# Editing a nanobody against a YgjP-like metallopeptidase domain

The starting design is a 121-residue nanobody (VHH) that sits mainly on a helical face of its target, a YgjP-like metallopeptidase domain-containing protein from Anaerostipes. All structures and effects on binding described here are computer predictions, not measurements.

Target sequence: MDQALDYEVIYSGRKTLAVTVTADGRVVVRAPERFPKSEIRRFIEDKQDWIRHHMKLSAERKRNQKKIRMTAEERENYKKEAKTVITRLCRIYAEQMGVSCGKITIREQKTRWGSASSRGNLNFNWKLILMPRKVLEYVVVHELAHLKVMNHSPAFYEAVAQYMPDYEQPKTWLSKHGAEYNIHLIS

Starting binder: QVQLQESGGGLVQAGGSLRLSCAASGTIFSFNPMGWYRQAPGKEREFVAAIRVSGTTKYADSVKGRFTISRDNAKNTVYLQMNSLKPEDTAVYYCAVDTTYLIGVLGADYWGQGTQVTVSS

Co-folded model of the target and the binder:
């Protein structure tokens, strides 16, 4: 009736088991060194519904990937737009949040939407300008909050919620739809 | 809620010129691309031109070289200078907040009332 799950096991110096479903639908279990295979199998069986659900989501995302066509010149124009708009948003939110931000850089990374350095320099993916404005604002607030709290603890999300109480909506949207933004350059 | 006010439409002979204006609120103007669309009777509304917050522009192929979009940040106003007008440019022209929110979604979030441009042969 049910097919057995195929999975990879990667052993490391971790203390706990973890399972992920990759963007291409592979199931990867990360386990402590010498962790019993029977316990890994039991873990996978216990998580089977979660794993199969995320495999289905991964397959749907792959089928639904958007192919956004633009010229190299148009991409540069969007990067200029992203720099202008994100810089304005950063200044507004930084003042509200009581932080100082350093250099703001627009990046072409495929999977990371933003980052903050310990020196207060911020990076943002240019593709954010193509997304709903609330998602762009969430990423700005998220990275500015790192200037107060570096990890993703409950205190971090409390800081985000102080300035964006509905942050869960854009966060969920980005997790679900962000990987759909694939740029195909034409001429 | 969002008020976009177009002006400058009218009747003009082929080969003539018109300049359309669209005023918007400062907040809309500061954070959003703005543009122009047009709709001839019995046809779908079509993209004409857009200008981004950064000042970069995009034009429909049918108007390149004849139309120029610009913005005046002090007046929160977008202009469409239309030169070398042809009868096929006859349409209602709409100012719009033209964004790149969802790729593949044609159209804009906010529209003006429209202004008639008629080009006689």
């Amino acid at each position: 009736m049910d097919q057995a799950l195929d999975y990879e096991v990667i052993y490391s110096g971790r203390k706990t088991l973890a399972v992920t479903v990759t963007a291409d639908g592979r199931v990867v279990v990360r386990a402590p060194e010498r962790f019993p295979k029977s316990e890994i199998r039991r873990f996978i069986e216990d998580k089977q519904d979660w794993i199969r659900h995320h495999m289905k989501l991964s397959a749907e995302r792959k089928r639904n990937q958007k192919k956004i066509r633009m010229t190299a010149e148009e991409r540069e124009n969007y990067k200029k737009e992203a720099k202008t708009v994100i810089t304005r948003l950063c200044r507004i939110y930084a003042e509200q949040m009581g932080v100082s931000c350093g250099k703001i850089t627009i990046r072409e990374q495929k999977t990371r939407w933003g980052s903050a350095s310990s020196r207060g320099n911020l990076n943002f993916n240019w593709k954010l300008i193509l997304m709903p404005r609330k998602v762009l604002e969430y990423v700005v607030v998220h990275e500015l909050a790192h200037l107060k709290v570096m990890n993703h603890s409950p205190a971090f999300y409390e800081a985000v919620a102080q300035y964006m109480p509905d942050y869960e909506q854009p966060k969920t949207w980005l997790s679900k739809h962000g990987a759909e933004y694939n740029i195909h350059l034409i001429s | 809620q969002v008020q976009l006010q177009e002006s400058g439409g009218g009747l003009v002979q082929a080969g003539g010129s018109l300049r359309l204006s669209c005023a918007a609120s400062g907040t809309i103007f500061s954070f959003n691309p703005m543009g122009w669309y047009r709709q001839a009777p019995g046809k779908e509304r079509e993209f004409v031109a857009a200008i981004r917050v950064s000042g970069t522009t995009k034009y429909a192929d049918s108007v390149k070289g004849r139309f120029t979009i610009s913005r005046d940040n002090a007046k929160n106003t977008v202009y469409l200078q239309m030169n070398s007008l042809k009868p096929e440019d006859t349409a209602v022209y709409y100012c719009a907040v033209d964004t790149t929110y969802l790729i593949g979604v044609l159209g804009a979030d906010y529209w003006g009332q429209g202004t008639q441009v008629t080009v006689s042969s």

Numbering is sequential along each chain and follows no antibody scheme. In CDR1, binder F31 rests against target R88, L89 and I92, while the backbones of S30 and F31 hydrogen-bond to target R88 and R133, respectively. In CDR2, binder R52, V53 and S54 surround target E81, and T56 lies against target N77. Each candidate is made from, and compared with, the best design so far, called the parent sequence.

## 1. N32V, R52K and Y101N

Binder R52 in CDR2 lies against target E81. N32 in CDR1 grazes target R133, and Y101 in CDR3 grazes target L130 and R133. Together, the edits are predicted to impair binding severely. The candidate has no reliable pose, so no single edit can be blamed, and none is kept.

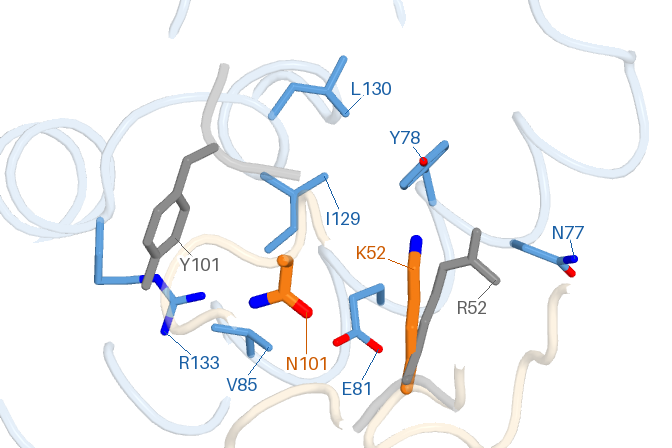
Y101N and R52K laid onto the parent's pose near target Y78, E81, L130 and R133, with old side chains gray, new ones orange and target residues blue. Only one of the repeated predictions is pictured each time, with dashes for its possible hydrogen bonds; a bond that most other predictions lack is treated as absent in the text.

## 2. T56V

Binder T56 in CDR2 rests against target N77. With valine there, the candidate is expected to be a weaker binder, and threonine stays. Its placement is uncertain, but exchanging a hydroxyl for a methyl may be unfavorable beside a polar asparagine.

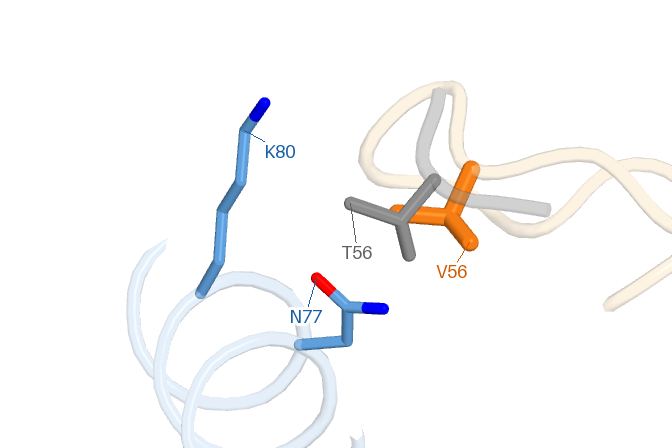
T56V beside target N77 and K80.

## 3. S54A

Binder S54 in CDR2 contacts target K80 and hydrogen-bonds to target E81 through both backbone and side chain. Predicted binding is essentially unchanged by alanine, so the edit is not adopted. A54 keeps the backbone bond and touches both residues, while binder R52 and Y101 gain hydrogen bonds to target Y78 and E81, respectively. The serine hydroxyl appears dispensable, perhaps because these bonds compensate.

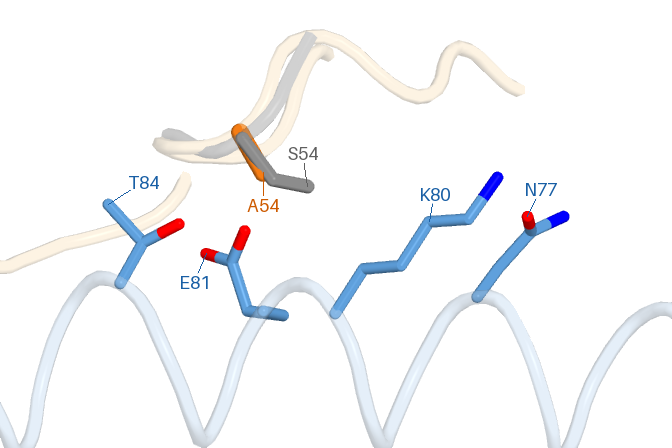
S54A beside target K80 and E81.

## 4. F31I

Binder F31 in CDR1 lies against target R88, L89 and I92, with a backbone bond to R133. The candidate is predicted to bind about as well as the parent sequence, which is retained. I31 only brushes target V85, R88, L89 and R133, suggesting that the ring's fuller contact is not essential.

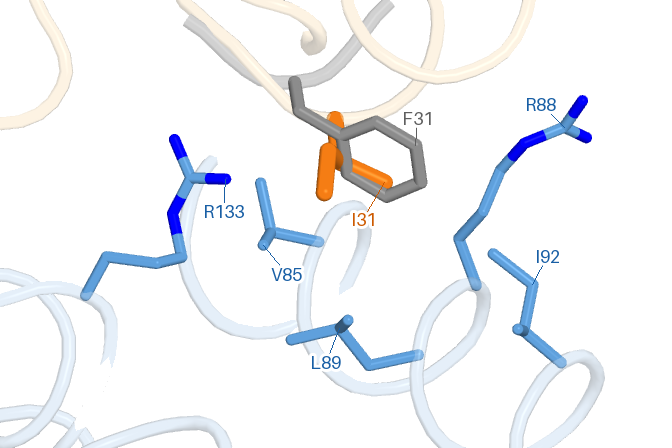
F31I among target V85, R88, L89, I92 and R133.

## 5. I103P

Binder I103 in CDR3 has no consistent contact with the target. Proline leaves predicted binding much the same and is not carried forward. P103 does settle against target I68, M70 and Y78. Binder R52 and Y101 also reach target Y78, and Y101 hydrogen-bonds to E81. Why these additions bring no benefit is unclear.

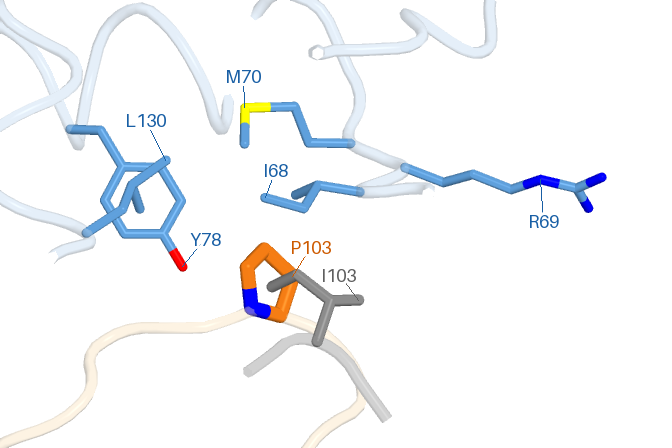
I103P near target I68, M70 and Y78, with the old binder laid onto the new pose.

## 6. L102Y

Binder L102 in CDR3 makes glancing contact with target L130. The tyrosine candidate is predicted to bind worse and is set aside. No dependable pose emerges, though a larger, more polar ring may fit poorly beside the target leucine.

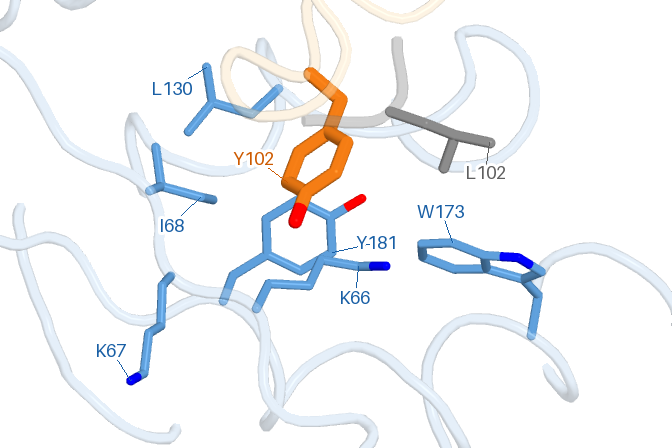
L102Y near target I68, L130 and Y181.

## 7. F31D

This edit puts aspartate in place of binder F31, which covers target R88, L89 and I92. A much weaker binder is expected, and the parent sequence stands. The complex has no convincing pose. Since isoleucine is tolerated, the likely problem is a charge against the hydrophobic L89 and I92, despite the nearby arginines.

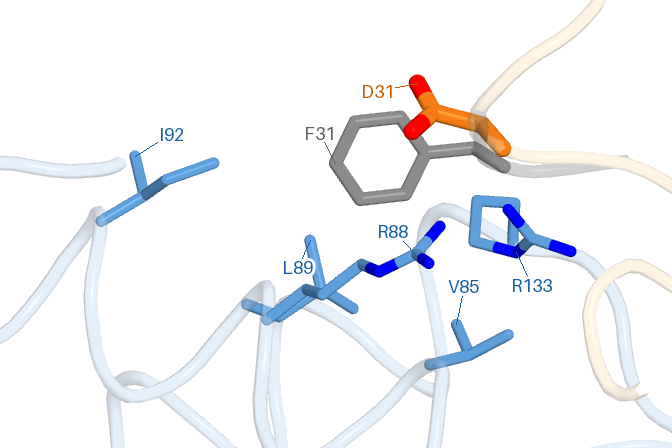
F31D laid onto the parent's pose near target R88, L89, I92 and R133.

## 8. V53Y

Binder V53 in CDR2 nestles against target E81 and V85, and its backbone hydrogen-bonds to E81. Tyrosine is predicted to impair binding sharply, so valine remains. The candidate cannot be placed with confidence, plausibly because the ring is too large for a position so close to the helix.

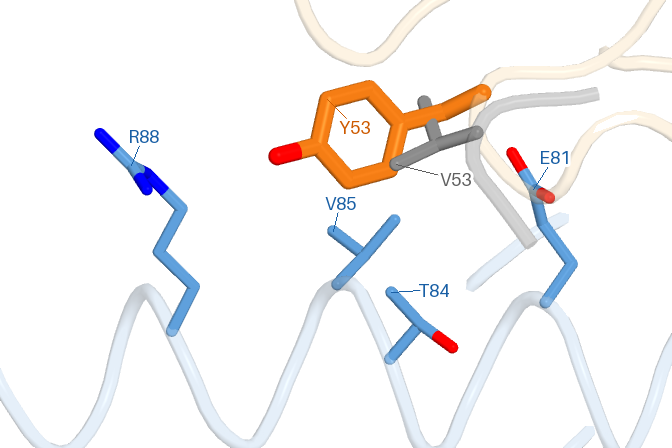
V53Y beside target E81, T84, V85 and R88.

## 9. F31I, R52F and T56S

Binder F31 in CDR1 contacts target R88, L89 and I92, while R52 and T56 in CDR2 touch target E81 and N77, respectively. The combination is predicted to improve binding and becomes the parent sequence.

I31 rests on target L89 and keeps the backbone bond to R133. F52 lies against both target Y78 and E81, and S56 just reaches N77. An aromatic ring could suit the tyrosine and the aliphatic stem of the glutamate. F31I alone is neutral, which points toward the CDR2 edits, but neither is isolated.

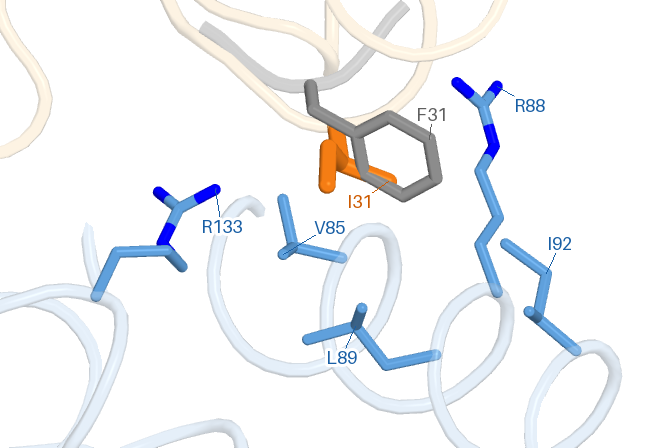
F31I near target V85, R88, L89, I92 and R133.

## 10. S54D, S56F and Y101F

In CDR2, binder S54 touches target K80 and hydrogen-bonds to E81, while S56 skims target N77. Y101 in CDR3 has no stable contact. This candidate is predicted to bind far worse and is dropped. It lacks a reliable pose. Repulsion between D54 and target E81 is one possibility and crowding by F56 another, but the effects cannot be separated.

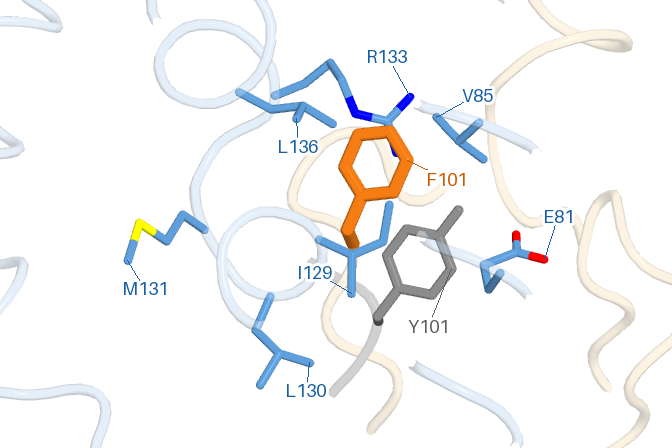
Y101F laid onto the parent's pose near target E81, V85, L130 and R133.

## 11. S30L

Binder S30 in CDR1 hydrogen-bonds through its backbone to target R88. Leucine is expected to give a weaker binder, so serine stays. L30 retains that bond, and the contacts do not explain the loss.

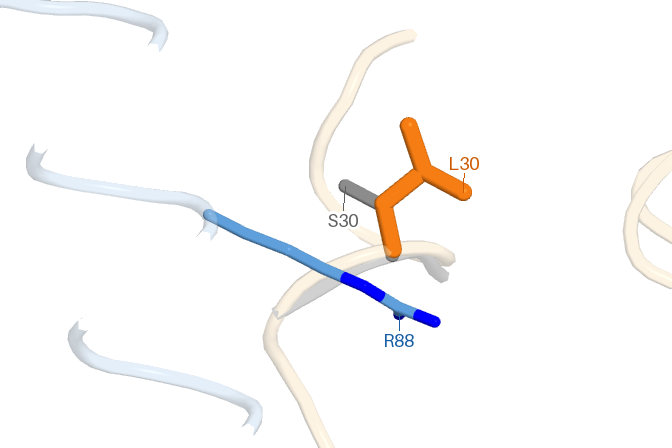
S30L beside target R88.

## 12. V53G

Glycine removes the side chain of binder V53, which sits against target E81 and V85. The edit is predicted to impair binding greatly and is discarded. No trustworthy pose results. Glycine probably gives up hydrophobic contact and loosens CDR2; taken with V53Y, this suggests that the site needs a side chain of modest size.

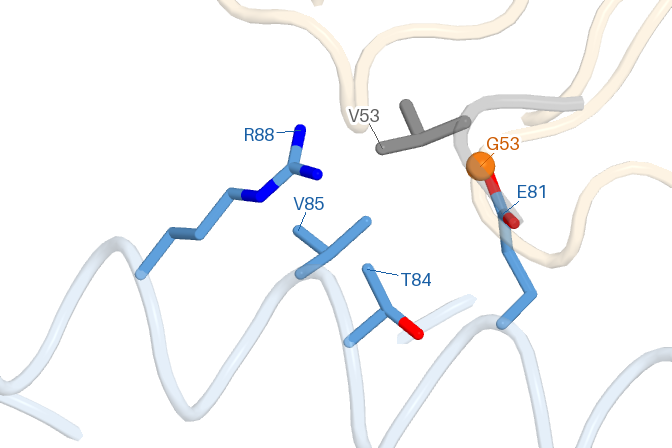
V53G laid onto the parent's pose near target E81 and V85.

## 13. F52R, S56T and T100V

Two edits restore the starting CDR2, where binder F52 now contacts target Y78 and E81 and S56 grazes N77. The third replaces T100 in CDR3, which lightly touches target L130. The candidate is expected to be a far weaker binder, and the parent sequence is kept.

R52 still contacts target Y78 and E81 and adds a hydrogen bond to Y78. T56 brushes N77, and V100 has no lasting contact. These small differences hardly explain the drop. It fits a preference for F52 and S56, but T100V may also contribute.

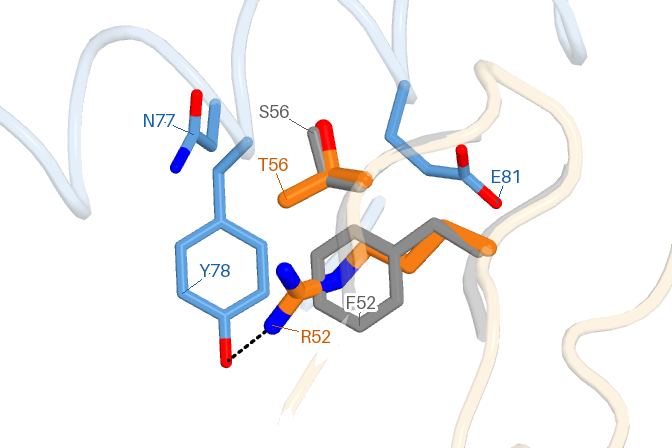
F52R and S56T near target N77, Y78 and E81.

## 14. Y101V

Binder Y101 in CDR3 makes no persistent contact in the parent sequence. Valine is predicted to leave binding about level and is not adopted. V101 only grazes target Y78, so this position seems to contribute little directly.

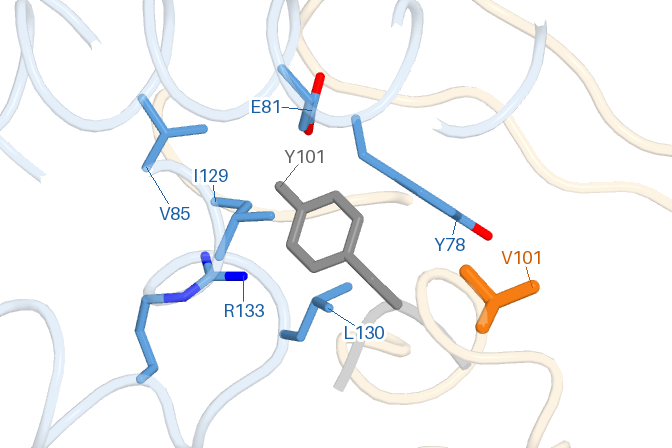
Y101V near target Y78, E81 and L130.

## 15. A108P

Binder A108 in CDR3 has no steady target contact. With proline, the candidate is predicted to bind better, and it becomes the parent sequence.

P108 also stays clear of the target, but other CDR3 residues engage. Binder T100 gains a backbone hydrogen bond to target Y78 and rests against L130, while binder L106 meets target P132. Proline restricts backbone rotation, so it may hold the loop in a shape that suits this surface.

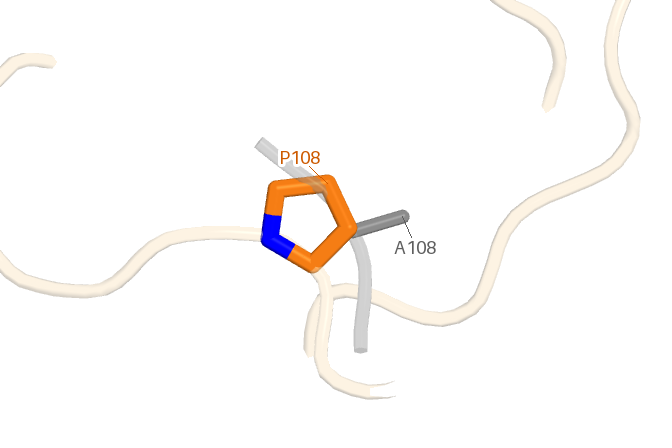
A108P, with no target residue close enough to be drawn.

## 16. K58M, T100M and L102I

Binder K58 in CDR2 forms a salt bridge with target E74. In CDR3, T100 contacts target Y78 and L130, and L102 lies against Y78. These edits are predicted to impair binding heavily, and none is retained.

The pose shifts. M58 loses the salt bridge, M100 moves to target P132, and I102 only skims target L130 and Y181. Binder S56 and L106 lose their contacts with target N77 and P132. New contacts from binder S54, T99 and Y101, to target E81, R133 and Y78 respectively, apparently fail to compensate. The lost charge pair and rearranged CDR3 are both plausible causes.

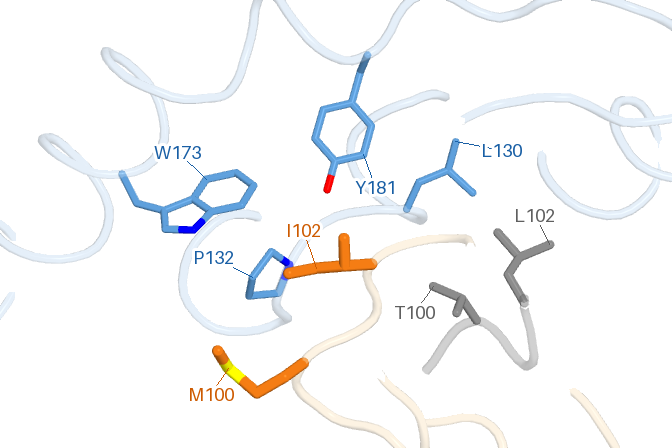
T100M and L102I near target L130, P132 and Y181, with the old binder laid onto the new pose.

## 17. F52S, V53N and T99S

In CDR2, binder F52 contacts target Y78 and E81, and V53 sits against E81, T84 and V85. T99 in CDR3 rests on target R133. The candidate is predicted to bind much worse, leaving the parent sequence in place.

S52 hydrogen-bonds to target E81 but loses Y78. N53 keeps the backbone bond and adds side-chain bonds to E81 and R88, while S99 only brushes target I129, M131 and R133. The added hydrogen bonds, which must compete with water, may not repay the lost nonpolar contact, although no edit is isolated.

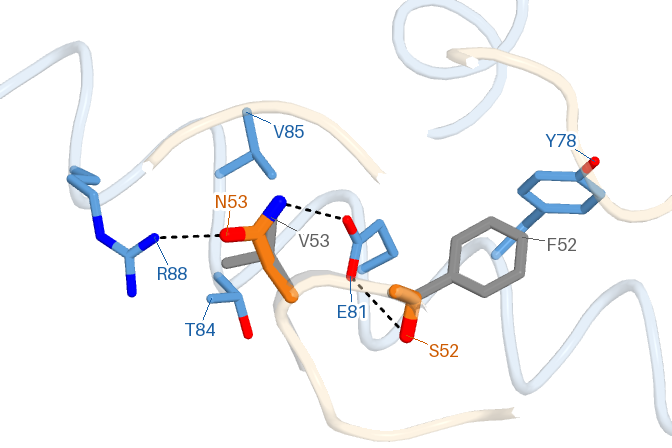
V53N and F52S near target Y78, E81, V85 and R88.

## The final design and what the target favors

The best design is candidate 15, carrying F31I, R52F, T56S and A108P. It is expected to be a much stronger binder than the start, and its modelled interface is moderately confident.

Final binder: QVQLQESGGGLVQAGGSLRLSCAASGTIFSINPMGWYRQAPGKEREFVAAIFVSGSTKYADSVKGRFTISRDNAKNTVYLQMNSLKPEDTAVYYCAVDTTYLIGVLGPDYWGQGTQVTVSS

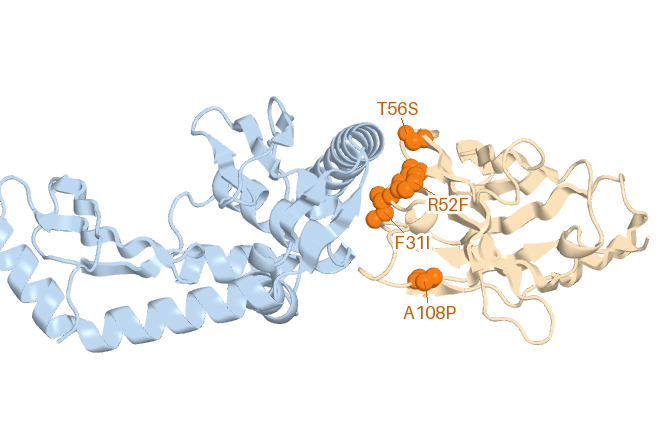
The final complex, with the target pale blue, the binder pale orange and side chains that differ from the start as orange spheres.

The predictions favor a CDR2 fitted closely to the helix bearing target E81. Binder position 53 suits a compact hydrophobic side chain against target T84 and V85, and position 54 a small one, with both backbones bonding to E81. F52 against target Y78, a small polar residue at 56 beside N77, and K58 paired with E74 complete this patch, though the individual benefits of F52, S56 and K58 are not established.

In CDR1, the predictions favor serine over leucine at 30 and a hydrophobic residue at 31 against target L89, with hydrogen bonds to target R88 and R133. In CDR3, they favor proline at 108, which seems to act indirectly. Binder T99 then meets target R133, T100 and L102 meet Y78, and V105 and L106 reach I68 and M131–P132, respectively. Positions 101 and 103 each tolerate the single edit tried.

The predictions argue against aspartate at binder position 31, tyrosine or glycine at 53, valine at 56 and tyrosine at 102, and, less directly, against trading nonpolar contact in CDR2 for extra hydrogen bonds.